The target was human HMCES, the abasic site processing protein: CGRTSCHLPRDVLTRACAYQDRRGQQRLPEWRDPDKYCPSYNKSPQSNSPVLLSRLHFEKDADSSERIIAPMRWGLVPSWFKESDPSKLQFNTTNCRSDTVMEKRSFKVPLGKGRRCVVLADGFYEWQRCQGTNQRQPYFIYFPQIKTEKSGSIGAADSPENWEKVWDNWRLLTMAGIFDCWEPPEGGDVLYSYTIITVDSCKGLSDIHHRMPAILDGEEAVSKWLDFGEVSTQEALKLIHPTENITFHAVSSVVNNSRNNTPECLAPV

The starting binder was a nanobody: EVQLVESGGRLVRTGGSLRLSCAASGLTFSSYAMGWFRQAPGKEREVVAAISRSGGTTWHADFVKGRFTISRDNAKNTVYLQMNSLKPEDTAVYYCAASFGYHLTEDAYDYWGQGTQVTVSS

Structure prediction before any mutation:
């Protein structure tokens, strides 16, 4: 998983993240660093995307079921990294394989500090290798969406009214992530960064790609992954598995160039 | 300076009971999950029980389930292990440990006590 869409305006995104705390109260997540949120149909590693994490990471007496939403850098920078420039990291931390997460120090250490997060996206892109050609067919992959009488089609992106019909009630993809906090050696703000945990693809995606992000399907899974105060690492890792509750459609090659940030990136072809 | 001090280990007969205590200082105790671990001679250290920071969630290893109970008193900065129906195979040095998150593996624990010896005679 190396490309996502996360394009919703902040207020729409925030409303899509409504949740219940452990006492059953309806809440919205509280933002940190909202000015670092950069919506785009075409997010790539090293860009910032919003993640959910427990308030307990920021407030020692907080209810660990309360959620913060914050932009973080895609590509985990370990807290022990010594260089001044994160781009000099000599191994790829965009993804973390679930089968080796407890063997890799870059992921095991922050996981042991309870640094679990939920990575938010409209959906993600994968490229299917086509037999007999060097070309690859991109797909946009996302949760099935509830259709209503007012629902619009993703392909009808030719009007602002259709945008609201599609996106106002969009179910955001919720992926399991690990984050870390890196203090630059020359000072400045702490860098928050994340990796997306991956698993073997479910049967429905196996013809597109052999790996998929670990998807947390439903509020119970999201709550348990986030709540490092009450849910152990061992119990949290049981949430990491493929899911068949996923859908997709082919998209044009416009998405191939990560500079393209238009609705055409995720429009069906 | 964080200190965890275990107490209560002693010699007991098979079938007996014992309560271990671990007093914590130098940390905000209510912010930490706690675990009890044990190490028998020639064996690797193993997790016995764990308790979340609030005390709302507990876990016990299968080999002690129904016999041992972890608990905590945040007002006294103390975690306990009530050990009932003791067997000779429970003979070990028992350690308490603290972690900011709730974990079941020893490498996730940041602070450790010096241990207290429990010996169960036949």
């Amino acid at each position: 998983c190396g490309r996502t869409s996360c394009h919703l305006p902040r207020d729409v995104l925030t409303r899509a993240c409504a949740y219940q705390d452990r006492r059953g109260q309806q809440r919205l997540p509280e933002w940190r660093d909202p000015d670092k949120y950069c919506p785009s149909y075409n997010k790539s590693p090293q860009s910032n995307s919003p993640v959910l994490l427990s308030r307990l990471h920021f407030e020692k007496d907080a209810d660990s079921s309360e959620r913060i939403i914050a932009p973080m850098r895609w590509g985990l920078v370990p807290s022990w990294f010594k260089e001044s420039d994160p781009s000099k990291l000599q191994f790829n931390t965009t993804n973390c394989r679930s089968d080796t997460v407890m063997e890799k120090r870059s992921f095991k250490v922050p996981l042991g500090k309870g640094r679990r997060c939920v990575v938010l996206a409209d959906g993600f892109y994968e490229w299917q290798r086509c037999q007999g050609t060097n070309q690859r067919q991109p797909y946009f992959i996302y949760f099935p969406q509830i259709k209503t009488e007012k629902s619009g089609s993703i392909g009808a992106a030719d009007s602002p009214e259709n945008w609201e019909k599609v996106w106002d009630n969009w179910r955001l993809l919720t992926m399991a992530g690990i984050f870390d906090c890196w203090e630059p050696p020359e000072g400045g703000d702490v860098l928050y960064s994340y990796t997306i945990i991956t698993v073997d693809s479910c049967k429905g995606l196996s013809d597109i790609h052999h790996r998929m992000p670990a998807i947390l399907d439903g509020e119970e899974a999201v709550s348990k992954w986030l709540d490092f105060g009450e849910v152990s690492t061992q119990e949290a890792l049981k949430l990491i598995h493929p899911t068949e509750n996923i859908t997709f459609h082919a998209v044009s090659s416009v998405v191939n160039n990560s500079r393209n940030n238009t609705p055409e990136c995720l429009a069906p072809v | 300076e964080v200190q965890l001090v275990e107490s209560g280990g002693r010699l007991v007969r098979t079938g007996g009971s014992l309560r271990l205590s671990c007093a914590a200082s130098g940390l905000t105790f209510s912010s930490y999950a706690m675990g009890w671990f044990r190490q028998a001679p020639g064996k690797e250290r193993e997790v016995v029980a764990a308790i979340s920071r609030s005390g709302g969630t507990t876990w016990h290893a299968d080999f002690v389930k129904g016999r041992f109970t972890i608990s905590r008193d945040n007002a006294k900065n103390t975690v306990y292990l009530q050990m009932n129906s003791l067997k000779p195979e429970d003979t070990a040095v028992y350690y308490c440990a603290a972690s900011f998150g709730y974990h079941l593996t020893e490498d996730a624990y940041d602070y450790w006590g010096q241990g207290t010896q429990v010996t169960v005679s036949s």

The target site combined loop residues 59–64, 114 and 228–232 with nearby helical residues, including Leu56, Lys108, Gly112, Lys113, Thr233 and Gln234. Numbering runs sequentially along each chain rather than following an antibody scheme. All structures and binding effects were computed, not measured. Each trial changed the template, meaning the best nanobody so far.

Trial 1 made Tyr102→Leu in CDR3. The starting design could not be placed reliably on the target, so the tyrosine had no assignable partners. In silico, the variant's affinity was on par with the template's, and equally poor. Exchanging the aromatic ring for an aliphatic side chain left the placement unresolved, and the change was dropped.

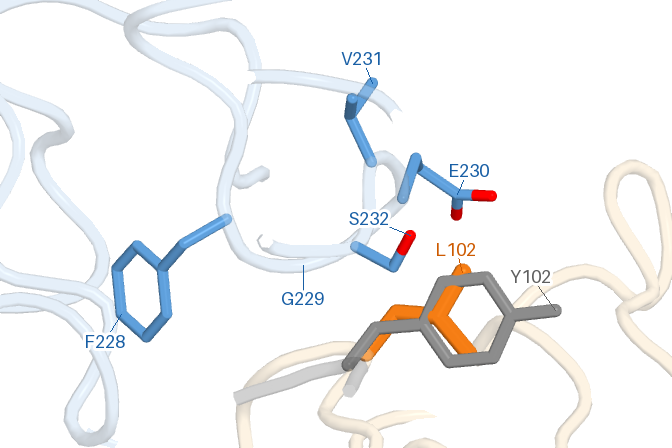
Tyr102→Leu is shown with target residues Phe228 through Ser232, with the old side chain gray, the new one orange and the target's residues blue. Dashes in these pictures mark polar contacts in a single prediction; the description keeps to bonds found in a majority of the models.

Trial 2 made Ser52→Asn + Tyr102→Ile, in CDR2 and CDR3, again with the original contacts unknown. Per the model, the pair probably did not alter the poor affinity. No dependable binding mode emerged, and the starting design remained the template.

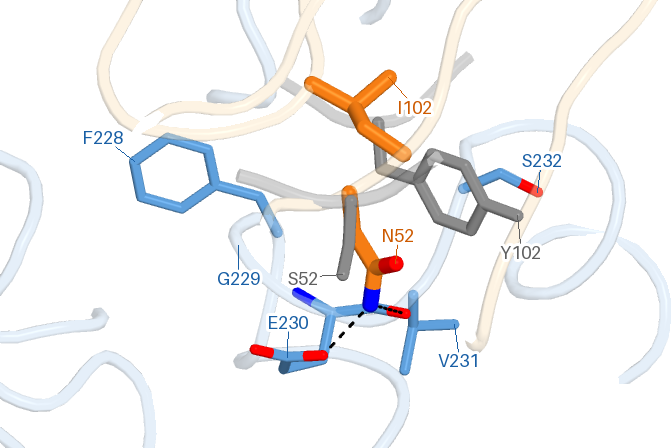
Ser52→Asn + Tyr102→Ile is shown with target residues Phe228 through Ser232.

Trial 3 made Thr57→Ser + Ser99→Asp, at CDR2 and CDR3 positions that likewise lacked defined partners. Versus the template, this variant was predicted to be the stronger binder, and it became the new template. The nanobody now had a defined position, in which Ser57 hydrogen-bonded to the backbone of target Glu230 and Asp99 made no lasting contact. Either that bond or an effect on CDR3 shape could have helped.

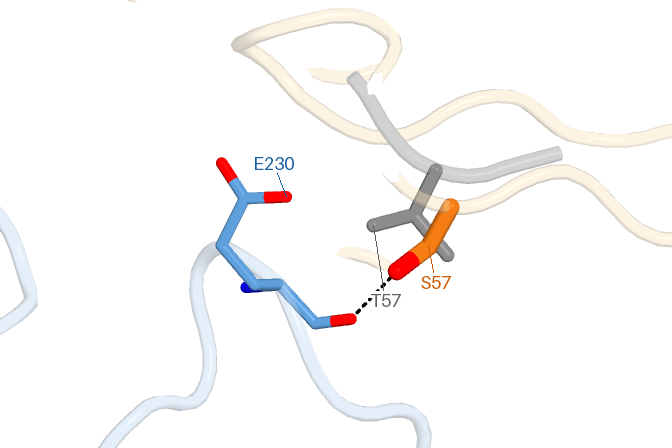
Thr57→Ser is shown beside target Glu230.

Trial 4 made Arg53→His + Tyr102→Thr. In CDR2, Arg53 had rested against target Leu56 and Gly229 and hydrogen-bonded to the Ala62 backbone. Tyr102 had lain along target Glu230, Val231 and Ser232, with a main-chain hydrogen bond to Phe228. The pair weakened predicted affinity and was discarded. The complex was no longer well defined, perhaps because the shorter side chains could not cover the same surface.

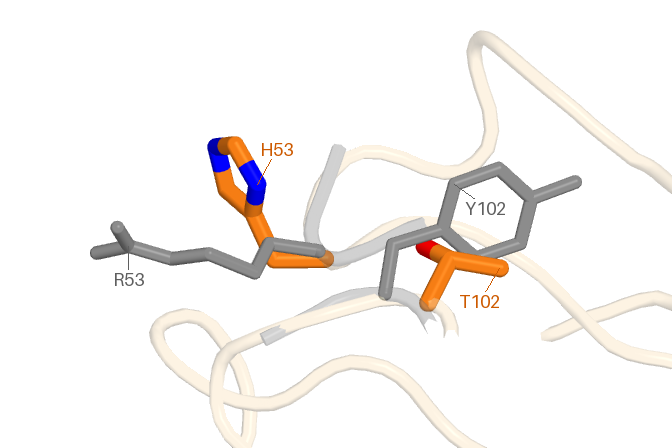
Arg53→His + Tyr102→Thr is shown with the old binder superimposed on the new pose and no target residue near enough to draw.

Trial 5 made Phe100→Trp + His103→Ser in CDR3. Phe100 had touched target Lys60, while His103 had leaned on target Lys113 and hydrogen-bonded to the Gly112 backbone. This form was modelled to grip the target about as tightly as the template, which was retained. Trp100 reached target Leu56 and Phe228 as well as Lys60, and Ser103 touched target Gly112. However, binder Arg53 and Ser54 lost hydrogen bonds, and the main-chain bond of Tyr102 moved from target Phe228 to Thr233. Gains and losses may have cancelled.

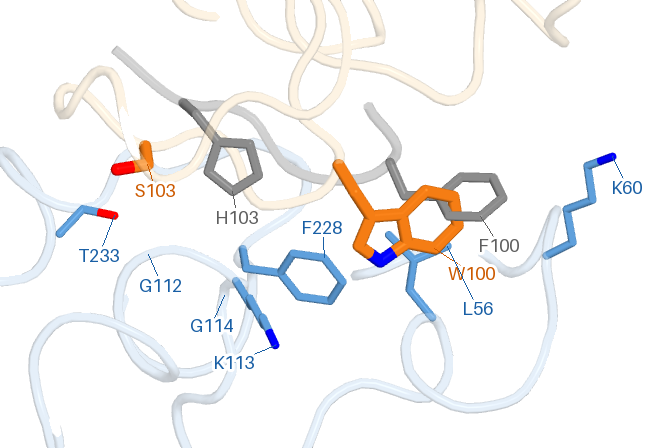
Phe100→Trp + His103→Ser is shown with target Leu56, Lys60, Gly112 through Gly114, Phe228 and Thr233.

Trial 6 made Asp99→Thr, replacing a residue with no persistent target partner. For this variant, computed affinity held roughly steady, and Asp99 stayed. Thr99 found no partner either, although contacts elsewhere shifted. A negative charge at this position therefore seemed unnecessary.

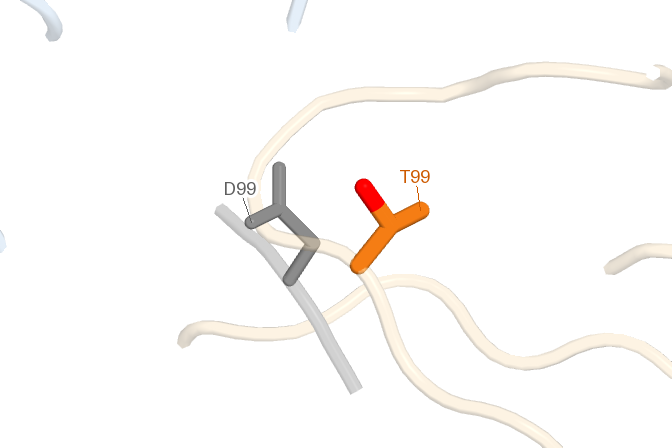
Asp99→Thr is shown with no target residue near enough to draw.

Trial 7 made Asp99→Ser + Glu106→Pro, at CDR3 positions that had not consistently touched the target. In silico, affinity declined relative to the template, and neither change was kept. The variant could not be placed with confidence. Proline restricts the backbone and may have distorted the loop, but the return to Ser99, shared by the unplaced starting design, could also have been responsible.

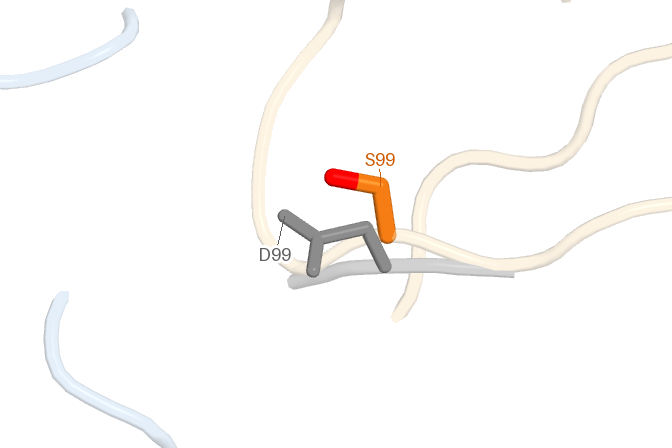
Asp99→Ser is shown with the old binder overlaid on the new pose and no target residue within drawing range.

Trial 8 made Asp99→Asn + Phe100→Trp. The aspartate had lacked a steady partner, and the phenylalanine had touched only target Lys60. Per the model, the pair probably boosted affinity greatly, and both changes entered the template. Asn99 hydrogen-bonded to the backbone of target Gly112, and Trp100 spanned target Leu56, Lys60 and Phe228. Binder His103 switched its hydrogen bond from target Gly112 to Thr233, which also bonded to the binder's Tyr102 backbone, while binder Ser31 and Ser57 lost bonds.

Unlike aspartate, asparagine can donate a side-chain hydrogen bond to a backbone carbonyl, which plausibly complemented the broader aromatic packing. Trp100 had brought no net gain alongside Ser103 in trial 5, so its value could have depended on its neighbours.

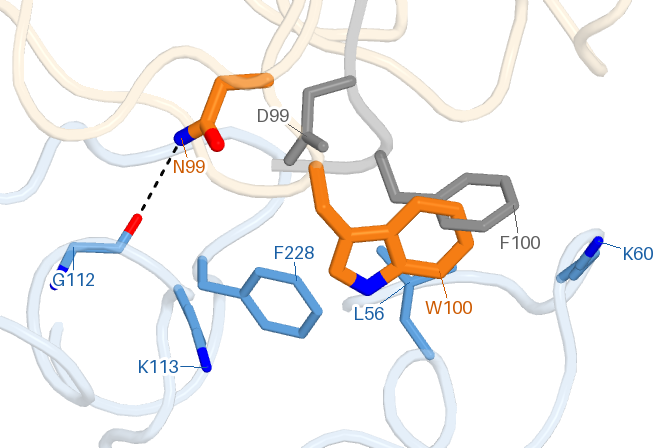
Asp99→Asn + Phe100→Trp is shown with target Leu56, Lys60, Gly112, Lys113 and Phe228.

Trial 9 made Ser30→Gly + Trp100→Tyr + Thr105→Asp. Ser30 in CDR1 had made no stable contact. In CDR3, Trp100 had covered target Leu56, Lys60 and Phe228, and Thr105 had grazed target Gln234. Versus the template, the variant was predicted to be much the stronger binder, and it was carried forward.

Tyr100 kept the tryptophan's packing partners and added a hydrogen bond to the backbone of target Leu56. Gly30 had no partner, Asp105 only brushed target Met102 and Gln234, and binder Thr28 settled against target Lys60. A ring able both to pack and to bond was the likeliest explanation, although the changes were not tested separately.

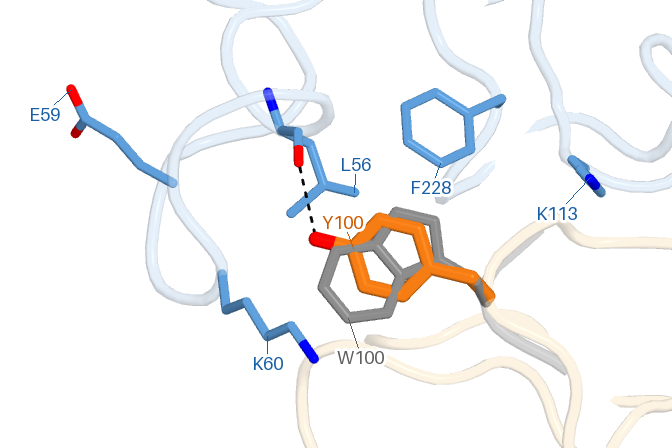
Trp100→Tyr is shown with target Leu56, Glu59, Lys60, Lys113 and Phe228.

Trial 10 made Gly30→Asn + Tyr100→Phe + Asp105→Glu. Of the old residues, only Tyr100 had engaged the target closely, at Leu56, Lys60 and Phe228. The combination weakened computed affinity and was set aside. Phe100 lacked the bond to target Leu56, and both it and binder Thr28 lost contact with target Lys60. Asn30 skimmed target Asp61, while Glu105 formed a salt bridge with target Lys108. The result was consistent with a useful tyrosine hydroxyl, and showed that a new salt bridge did not guarantee a net gain.

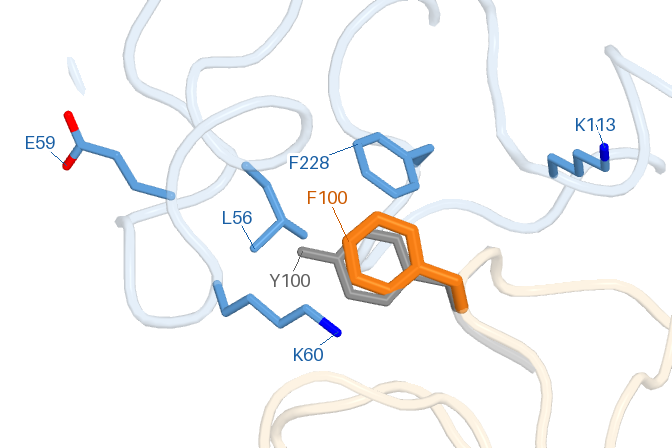
Tyr100→Phe is shown with target Leu56, Glu59, Lys60, Lys113 and Phe228.

Trial 11 made Gly101→Ala + Glu106→Ala in CDR3. Gly101 had lightly touched target Gly112, Lys113, Gly114 and Phe228, whereas Glu106 had no regular partner. This form was expected to grip the target more tightly, and it became the template. Ala101 nestled against target Lys113 and Phe228, while Ala106 remained unengaged. The added methyl at 101 may have filled a small gap or stiffened the loop, though a contribution from position 106 could not be excluded.

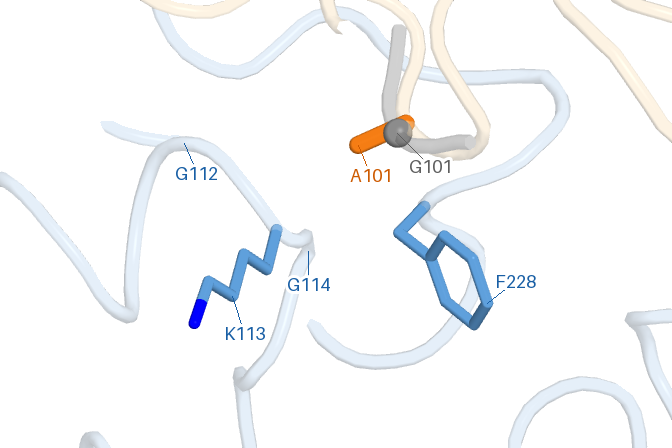
Gly101→Ala is shown with target Gly112, Lys113, Gly114 and Phe228.

Trial 12 made Gly30→Asn + Trp59→His + Ala106→Glu, one change in each CDR, all at residues without sustained target contact. For this variant, predicted affinity declined slightly, so the template stood. Asn30 grazed target Asp61, the other new residues found no partners, and binder Ser57 regained its bond to the backbone of target Glu230. These contacts did not explain the decline.

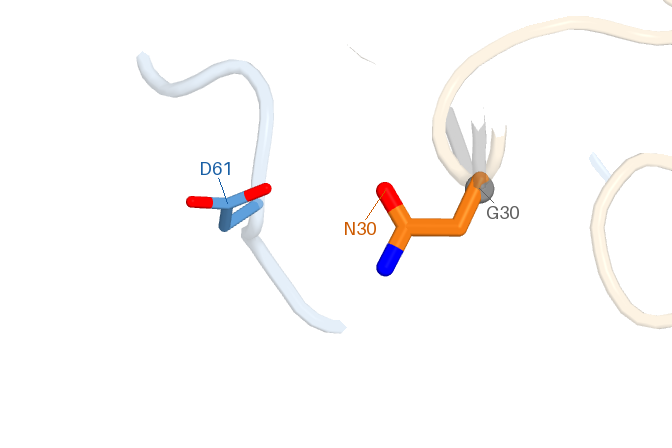
Gly30→Asn is shown beside target Asp61.

Trial 13 made Arg53→Val + Ser54→Arg in CDR2. Arg53 had contacted target Leu56, Ala62 and Gly229, and Ser54 had hydrogen-bonded to target Glu230 through both side chain and backbone. In silico, affinity slipped slightly relative to the template, and the pair was not adopted.

Val53 held on to target Gly229 but no longer reached Leu56 or Ala62, and binder Tyr100 also lost target Leu56. Arg54 lay against target Glu230 but also against the positively charged target Arg22. New hydrogen bonds, including some from the CDR2 backbone to target Glu230, may have softened the cost of lost packing and charge repulsion.

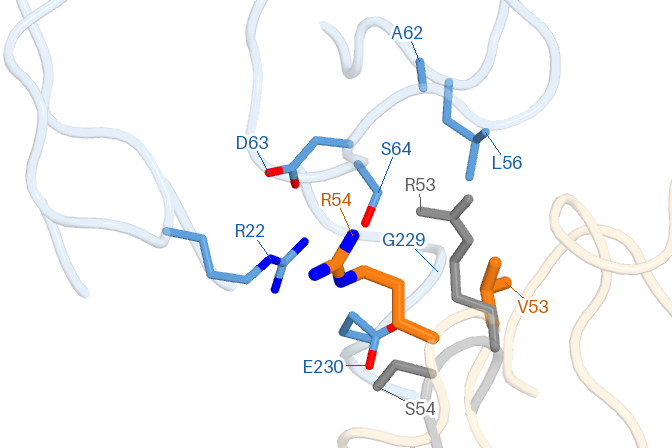
Arg53→Val + Ser54→Arg is shown with target Arg22, Leu56, Ala62 through Ser64, Gly229 and Glu230.

Trial 14 made Leu27→Phe + Gly30→Ser + Asp110→Glu, at CDR1 and CDR3 positions with no firm target contact. Per the model, the changes probably did little to affinity, and the template was kept. None of the new residues engaged the target, although binder Arg53 gained a bond to the backbone of target Lys60. These positions appeared fairly tolerant.

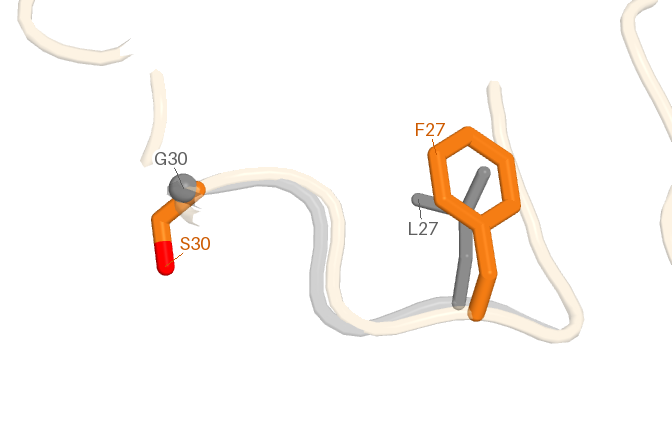
Leu27→Phe + Gly30→Ser is shown with no target residue near enough to draw.

The best design overall came from trial 11: EVQLVESGGRLVRTGGSLRLSCAASGLTFGSYAMGWFRQAPGKEREVVAAISRSGGSTWHADFVKGRFTISRDNAKNTVYLQMNSLKPEDTAVYYCAANYAYHLDADAYDYWGQGTQVTVSS

It differed from the start by Ser30→Gly + Thr57→Ser + Ser99→Asn + Phe100→Tyr + Gly101→Ala + Thr105→Asp + Glu106→Ala. It was predicted to bind far better, through a confidently modelled interface.

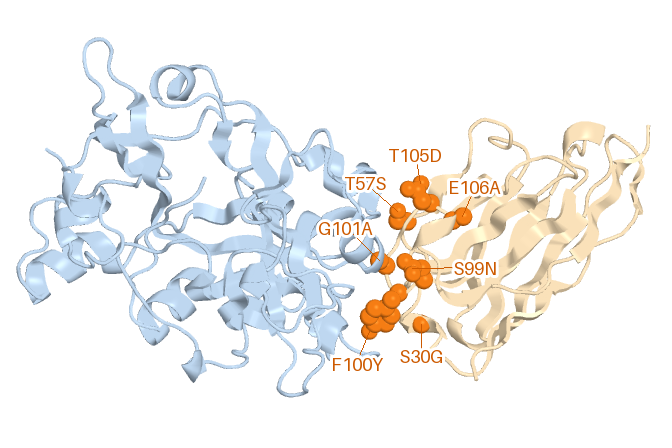
The final complex is shown with the target pale blue, the binder pale orange and side chains that differ from the start as orange spheres.

Taken together, the predictions favored a CDR3 that combined close packing with hydrogen bonds to the target's backbone. This meant a neutral donor at 99 for target Gly112, a tyrosine at 100 against target Leu56, Lys60 and Phe228, and a small nonpolar side chain at 101 beside target Lys113 and Phe228. Binder Tyr102, His103 and Leu104 followed target residues 228–234, and binder Asp107, never varied, paired with target Lys108. In CDR2, the favored design kept a long arginine at 53 reaching target Leu56 and Ala62, and small hydroxyl side chains at 52 and 54 for target Glu230.

The predictions disfavored variants that shortened Arg53, removed the Tyr100 hydroxyl, put a positive charge at 54 near target Arg22, or combined Ser99 with Pro106. Because these changes were all tried in combination, each warning remained an inference.